Researcher: The target is a peptidoglycan binding-like domain-containing protein, a type of domain associated with the bacterial cell wall. The binder is a 67-residue helical minibinder. Here are both chains, numbered sequentially.

Target sequence: MRIHGRTLRGAAIALSLAAAGTLAMGTGPASAKVSDGWVRGYDTWTDDWNDEGVLSQYNYSASNAVGLWQRILVAEGAKLDNGSNFVVNNIDCYFGDKTHQATMNLQKRWGLTADGKVGSGTFGRANKNLFKNFGSTVRGETLHLTYKAGDGTIEHFSRNTEGKYRFLDMQNNERQAGYTYRTCRT

Starting binder sequence: DSEEIKELQKLSEELLEKRPEIKEKLKEAKDPKEEIEKIVEEFAGDKNEPFKEVAKAILEDFLNEVK

Backbone model:
Amino acid sequence: MRIHGRTLRGAAIALSLAAAGTLAMGTGPASAKVSDGWVRGYDTWTDDWNDEGVLSQYNYSASNAVGLWQRILVAEGAKLDNGSNFVVNNIDCYFGDKTHQATMNLQKRWGLTADGKVGSGTFGRANKNLFKNFGSTVRGETLHLTYKAGDGTIEHFSRNTEGKYRFLDMQNNERQAGYTYRTCRT
Amino acid sequence: DSEEIKELQKLSEELLEKRPEIKEKLKEAKDPKEEIEKIVEEFAGDKNEPFKEVAKAILEDFLNEVK
Repeated sequence: MRIHGRTLRGAAIALSLAAAGTLAMGTGPASAKVSDGWVRGYDTWTDDWNDEGVLSQYNYSASNAVGLWQRILVAEGAKLDNGSNFVVNNIDCYFGDKTHQATMNLQKRWGLTADGKVGSGTFGRANKNLFKNFGSTVRGETLHLTYKAGDGTIEHFSRNTEGKYRFLDMQNNERQAGYTYRTCRT
Repeated sequence: DSEEIKELQKLSEELLEKRPEIKEKLKEAKDPKEEIEKIVEEFAGDKNEPFKEVAKAILEDFLNEVK
């Protein structure tokens, strides 16, 4: 997301920009707004993750949003530096060294900048692997989705009635992918 | 807004510390969703709506652990 060319003057516009929940002027982790706090989408799912992130060892590093990304790393069979796979027991909702390595190596596989940080480019690339399973795109209704990895591995995700994405942690507990809290069992 | 995030982390830690007790309350509740709203008011009743929304989401995740 880029916002430099859309800056407008005025108190009302400034309030809207401060409240927008984008990665605007206060872009560090400390500037995140509580109200923007989930991986969320509405209507057609095909662009839901195009504005998500950034997740890293320094941004939202202890969060359920990290757990959603870790489930994708498992589905993709993302490699650690030693050649082993990122696995279900690594879905701890903490962006540590293993998550960084697996992210960087998946980014390399996808031809992206391999910085180990999950910004809109990396999240948006994963979004292309989402397909409708069942349910509804109508606001207020649950949508069930199939994530199809490059090797054909299938994972289930859902978007609940509030538009919040849900995933399974390492103990198969369903979690809402919040940026500002960590409920995952480890 | 780092102070707001720190305050939210403190709320989250309080709820997580009480996870076993809250899960027992949710397991025994006739209406778990009504019980969640009561707990949100107990922990975040003096907070704005975004904080209450986070508290509610944490409690819903606890409810998903109740068999």

What does the site look like?

Modeller: It mixes aromatic and charged groups. The target's W38 and Y181 offer ring surfaces, its R40, K164, R175 and R185 carry positive charge, and its E162 is a lone acid among them. The binder lays helices 1 and 3 across this patch. Both the structures and the binding outcomes here come from a structure prediction model; nothing is measured.

Researcher: Start with a double mutation, R19Y with A57I. In the parent, R19 on helix 1 hydrogen-bonds to the backbone of the target's T183 and lies against its R185, with R175 also near. A57 on helix 3 sits against the target's W38 and Y181.

Modeller: The candidate is predicted to diminish binding greatly, so the parent stays. The model settles on no reliable pose, so there are no new contacts to read. Losing arginine's polar reach or adding bulk at 57 could each be to blame; the pair can't say which.

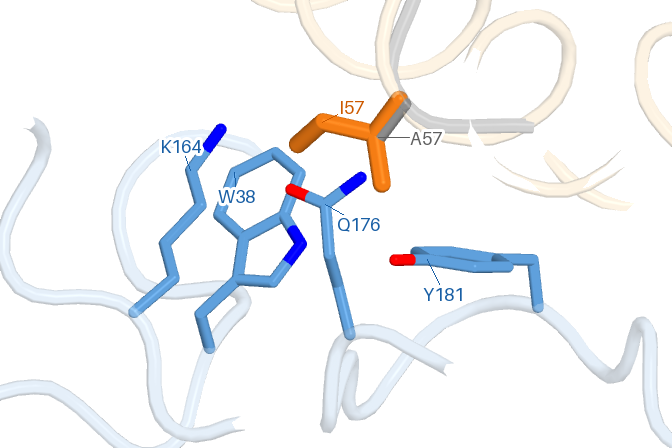
A57I, with the old side chain gray, the new one orange and the target's W38, K164, Q176 and Y181 blue, laid onto the parent's pose. Throughout, dashed lines are the polar contacts of just the one model drawn; the description keeps to bonds found in a majority of the models.

Researcher: Now N64Q with E65G, near the end of helix 3. N64 hydrogen-bonds to the backbone of the target's E174, and E65 forms a salt bridge with its R175.

Modeller: This candidate is predicted to diminish binding, and the parent is kept. Q64 rests against the target's E174, while G65 makes only slight contact with N173. The pose shifts, and helix 1 loses contacts with the target's V34 and T183. Glycine has no charge to offer R175, a plausible part of the loss, though the two mutations aren't separated.

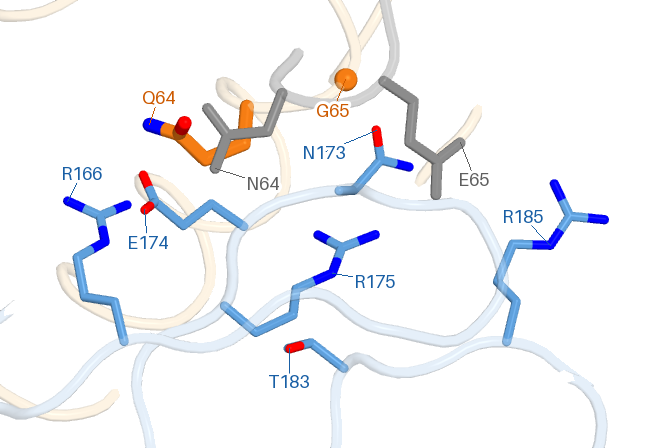
N64Q and E65G, shown with the target's R166, N173, E174, R175, T183 and R185.

Researcher: What about L15I on helix 1? L15 has no steady contact with the target.

Modeller: It is predicted to weaken binding greatly, and the parent stays. No dependable pose emerges. Target contacts don't explain this; leucine may matter to the binder's own packing, but that is a guess.

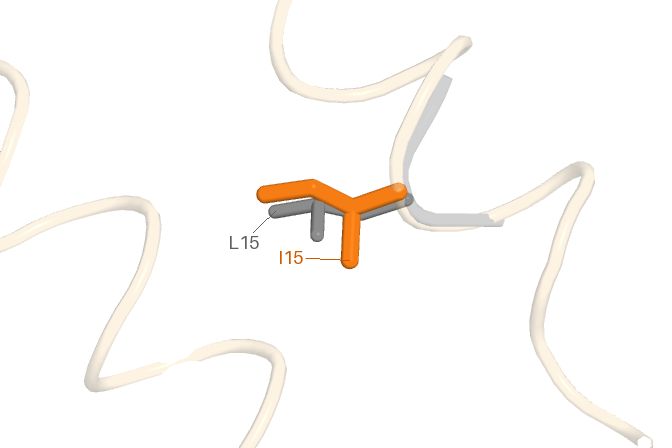
L15I laid onto the parent's pose, with no target residue close enough to be drawn.

Researcher: Take R19 alone, then, as R19V. The parent's arginine has that hydrogen bond to T183's backbone, yet sits near two target arginines.

Modeller: Binding is again predicted to drop severely, and the parent is unchanged. There is no trustworthy pose. Valine is short and nonpolar, so it can't replace the hydrogen bond, which probably outweighs the nearby like charges.

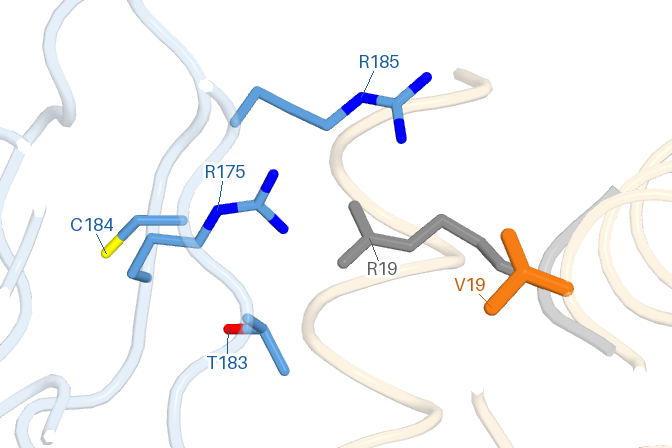
R19V laid onto the parent's pose, near the target's R175, T183, C184 and R185.

Researcher: E4Q is next, near the start of helix 1, where E4 lies against the target's V34.

Modeller: This one is predicted to boost binding, and it becomes the new parent. Q4 has no steady contact with the target, and the pose shifts a little. The mutation removes a negative charge, but the listed contacts don't explain the gain.

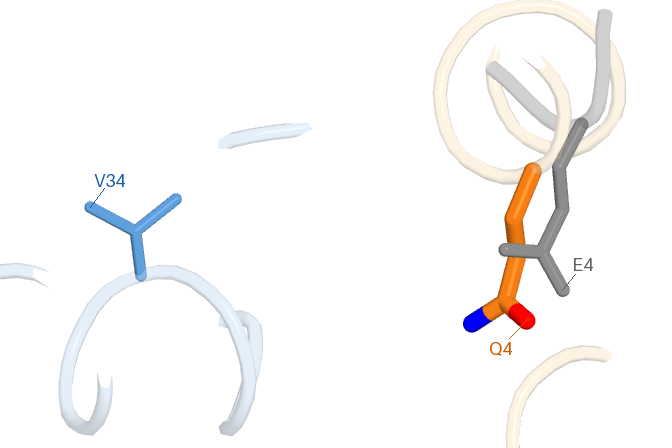
E4Q, shown with the target's V34.

Researcher: With E4Q in place, try E53R on helix 3. E53 packs against the target's W38 and forms salt bridges with its R40 and K164, though E162 is close by.

Modeller: The candidate is predicted to diminish binding by a wide margin, so the E4Q parent remains. The pose can't be relied on. Arginine would put positive charge beside R40 and K164, which likely repels where glutamate attracted.

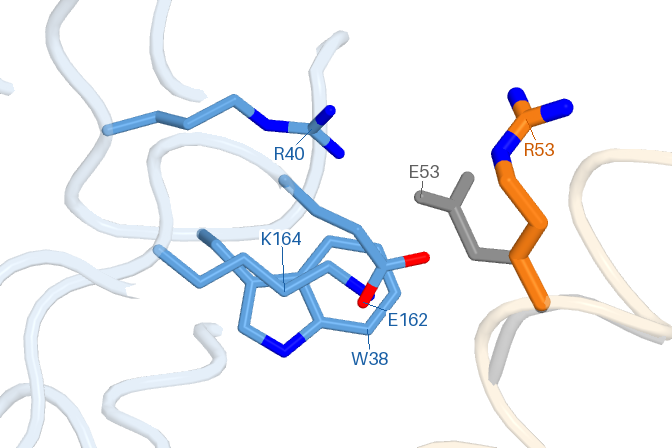
E53R laid onto the parent's pose, near the target's W38, R40, E162 and K164.

Researcher: And D61H? D61, also on helix 3, hydrogen-bonds to the target's N64 and T183 and to the backbone of its Q176.

Modeller: Predicted binding falls heavily, and the parent holds. The binder takes a different pose, in which H61 rests on the target's H144. Histidine is larger and lacks aspartate's full negative charge, so it seems a poor stand-in for that hydrogen-bonding cluster.

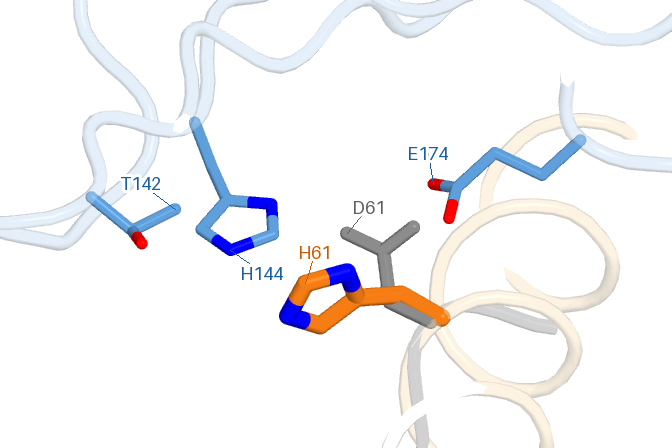
D61H in the new pose, with the target's T142, H144 and E174.

Researcher: L16M is a milder swap on helix 1, where L16 packs on the target's T183.

Modeller: It is predicted to leave binding about unchanged, and the parent is retained. M16 still packs on T183, despite a shift in pose. Both side chains are nonpolar and similar in size, which fits the result.

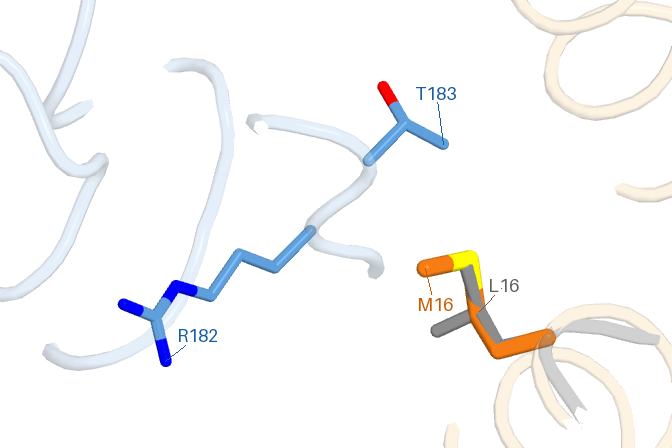
L16M, shown with the target's R182 and T183.

Researcher: Does R19Y fare differently by itself, on the E4Q parent? R19 still hydrogen-bonds to the backbone of T183 there.

Modeller: No: it is predicted to diminish binding greatly, and the parent stays. Y19 finds no steady contact with the target, and L16 loses T183 as the pose shifts. Tyrosine's ring and hydroxyl apparently don't make up for the lost arginine.

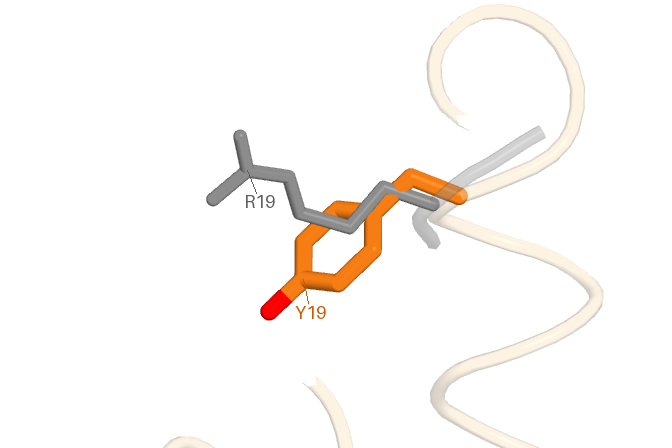
R19Y in the new pose, with no target residue close enough to be drawn.

Researcher: Next is a pair, Q9T on helix 1 and E60H on helix 3. Q9 only brushes the target's T180; E60 hydrogen-bonds to its Q176, with E162 nearby.

Modeller: The pair is predicted to cost a great deal of binding, and the parent is kept. T9 has no steady contact and H60 merely grazes Q176. Elsewhere, L8 loses T180 and D61 loses its hydrogen bond to Q176's backbone. The weaker hold on Q176 may contribute, but neither mutation can be singled out.

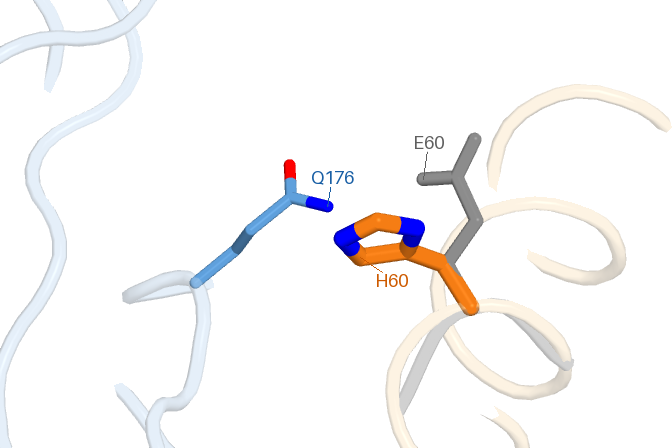
E60H, shown with the target's Q176.

Researcher: R19L offers a longer nonpolar side chain than valine at the same spot. Does length help?

Modeller: Not by this prediction: binding is expected to fall sharply, and the parent stands. Again no firm pose appears. Leucine, like valine, can't form the hydrogen bond to T183, so polarity looks important here.

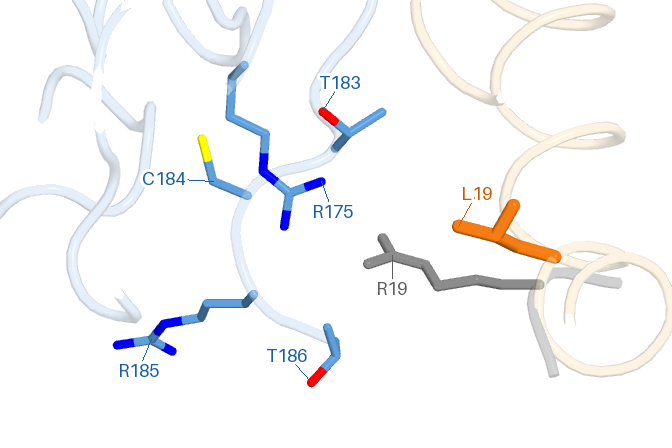
R19L laid onto the parent's pose, near the target's R175, T183, C184, R185 and T186.

Researcher: Back to helix 3 for E53H with K56L. E53 has its salt bridges to R40 and K164; K56 lightly touches the target's E162.

Modeller: The candidate is predicted to diminish binding, and the parent isn't replaced. The binder settles elsewhere: H53 hydrogen-bonds to the target's E155 and N172, and L56 packs on N172. Giving up the acid at 53 probably loosens the hold on the original site, though K56L may share the blame.

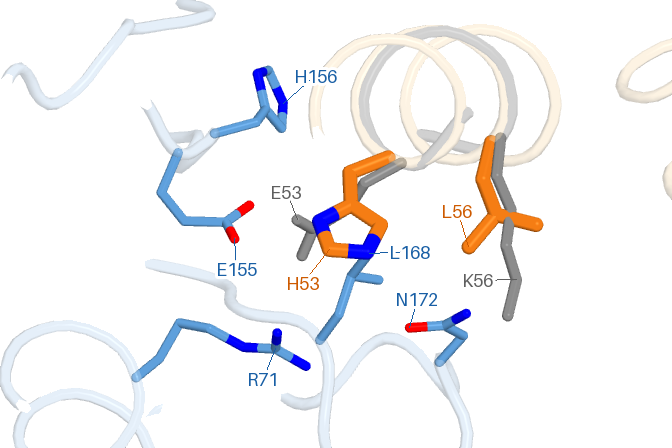
E53H and K56L in the new pose, with the target's R71, E155, H156, L168 and N172.

Researcher: Now E53M with E65R, which changes two acids. E65 forms a salt bridge with the target's R175.

Modeller: A large loss of binding is predicted, and the parent remains. No convincing pose results. Two attractions to basic target residues go at once, and R65 would face R175 with like charge. The shares of each mutation stay unknown.

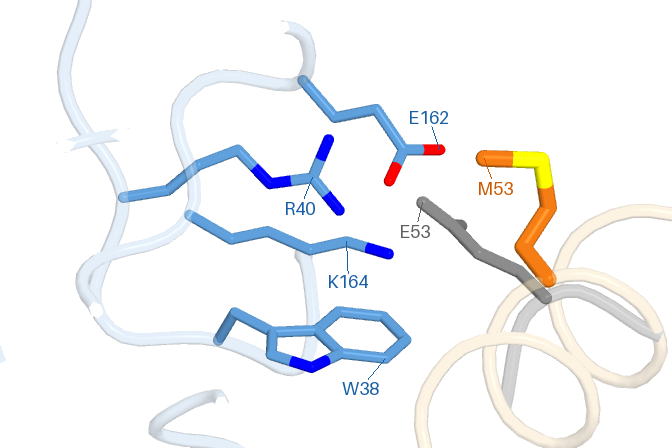
E53M laid onto the parent's pose, near the target's W38, R40, E162 and K164.

Researcher: Position 57 again, this time as A57S. A57 packs against the target's W38 and Y181.

Modeller: This candidate is predicted to boost binding and becomes the parent, now carrying E4Q and A57S. S57 keeps both aromatic contacts and adds hydrogen bonds to the target's K164 and Q176. A small side chain with a hydroxyl seems to suit this spot.

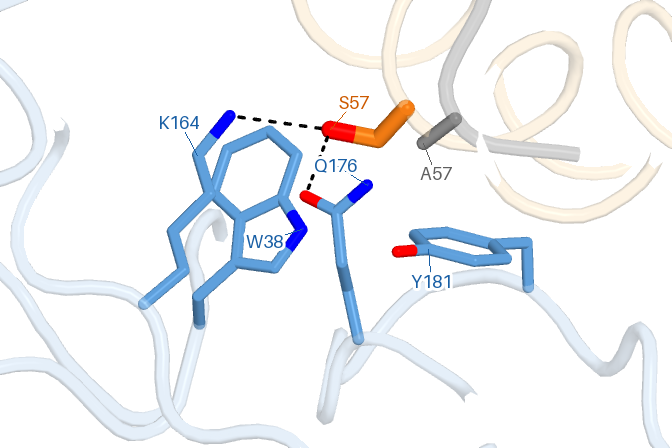
A57S, shown with the target's W38, K164, Q176 and Y181.

Researcher: On that parent, S12N with P50K. S12 on helix 1 lightly touches the target's T180 and Y181, and P50 on helix 3 has no steady contact.

Modeller: Binding is predicted to improve, and both mutations are carried forward. N12 packs on Y181 and hydrogen-bonds to the backbone of the target's R182, while K50 packs on W38. V54 also gains Y181, though L16 loses T183. The added contacts plausibly help, but the gain can't be divided between the two.

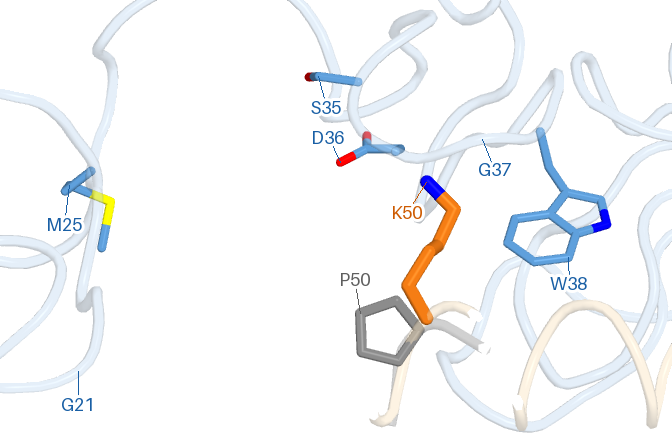
P50K, shown with the target's G21, M25, S35, D36, G37 and W38.

Researcher: F62M, then. F62 on helix 3 lightly touches the target's R175 and T183.

Modeller: Predicted binding stays about level, so the parent is kept. M62 just reaches R175. One nonpolar side chain replaces another where contact was already slight.

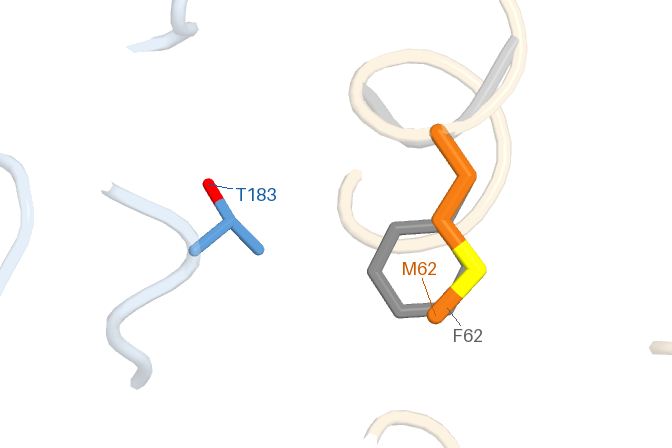
F62M, shown with the target's T183.

Researcher: Does S57T improve on the serine, which packs on W38 and Y181 and hydrogen-bonds to K164 and Q176?

Modeller: It is predicted to make little difference, and the parent keeps S57. T57 retains the aromatic contacts and the hydrogen bond to K164, but only packs on Q176. Threonine also has a hydroxyl, which may be why it is tolerated.

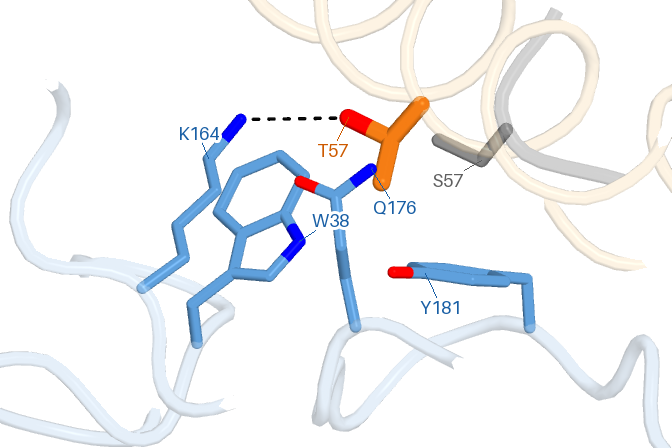
S57T, shown with the target's W38, K164, Q176 and Y181.

Researcher: And N64D, at the position that hydrogen-bonds to the backbone of the target's E174?

Modeller: Binding is predicted to hold roughly steady, and the parent is unchanged. D64 forms a salt bridge with the target's R166 and packs on E174. The new attraction may be offset by placing an acid beside E174.

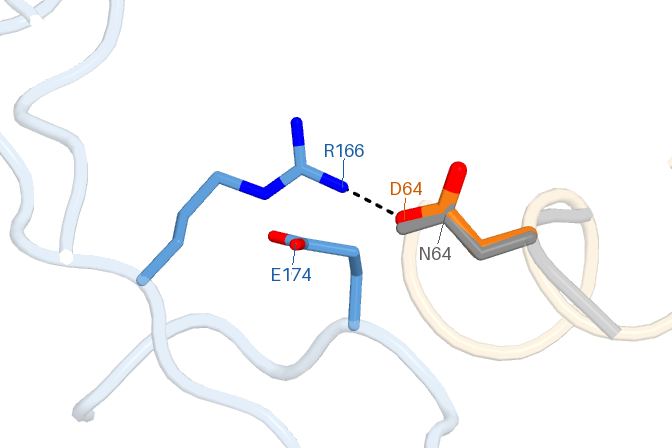
N64D, shown with the target's R166 and E174.

Researcher: Which design comes out on top overall?

Modeller: The parent carrying E4Q, S12N, P50K and A57S. It is predicted to bind far better than the starting design, with a confident interface.

Final binder sequence: DSEQIKELQKLNEELLEKRPEIKEKLKEAKDPKEEIEKIVEEFAGDKNEKFKEVAKSILEDFLNEVK

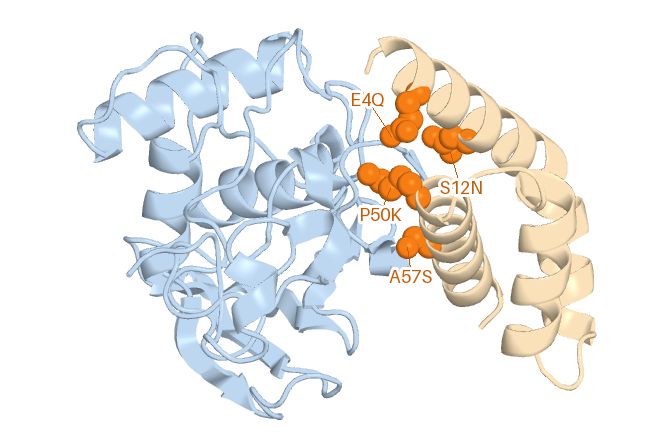
The whole final complex, with the target pale blue, the binder pale orange and the side chains that differ from the start as orange spheres.

Researcher: So what does this target want from a binder?

Modeller: The predictions favor acids on helix 3 facing the target's basic residues. E53 pairs with R40 and K164, and E65 with R175 and R185. Reversing the charge at 53 is the clearest thing to avoid; the losses at 65 always came with a second mutation. D61 should stay, since histidine there is predicted to cost a lot. E60 is worth keeping too, though its only test was paired.

Between the target's W38 and Y181, position 57 favors a small side chain with a hydroxyl: serine is predicted to beat alanine, and threonine to match serine. Isoleucine was tried only alongside R19Y, so its own effect is unclear. K50 on W38 and N12 at Y181 look useful as a pair.

On helix 1, keep R19: tyrosine, valine and leucine are all predicted to be much worse, despite the target arginines nearby. Keep L15 as well, even without a contact to explain it. Glutamine is favored over glutamate at position 4, also for unclear reasons. There is more freedom at 16 and 62, where methionine is tolerated, and at 64, where aspartate is.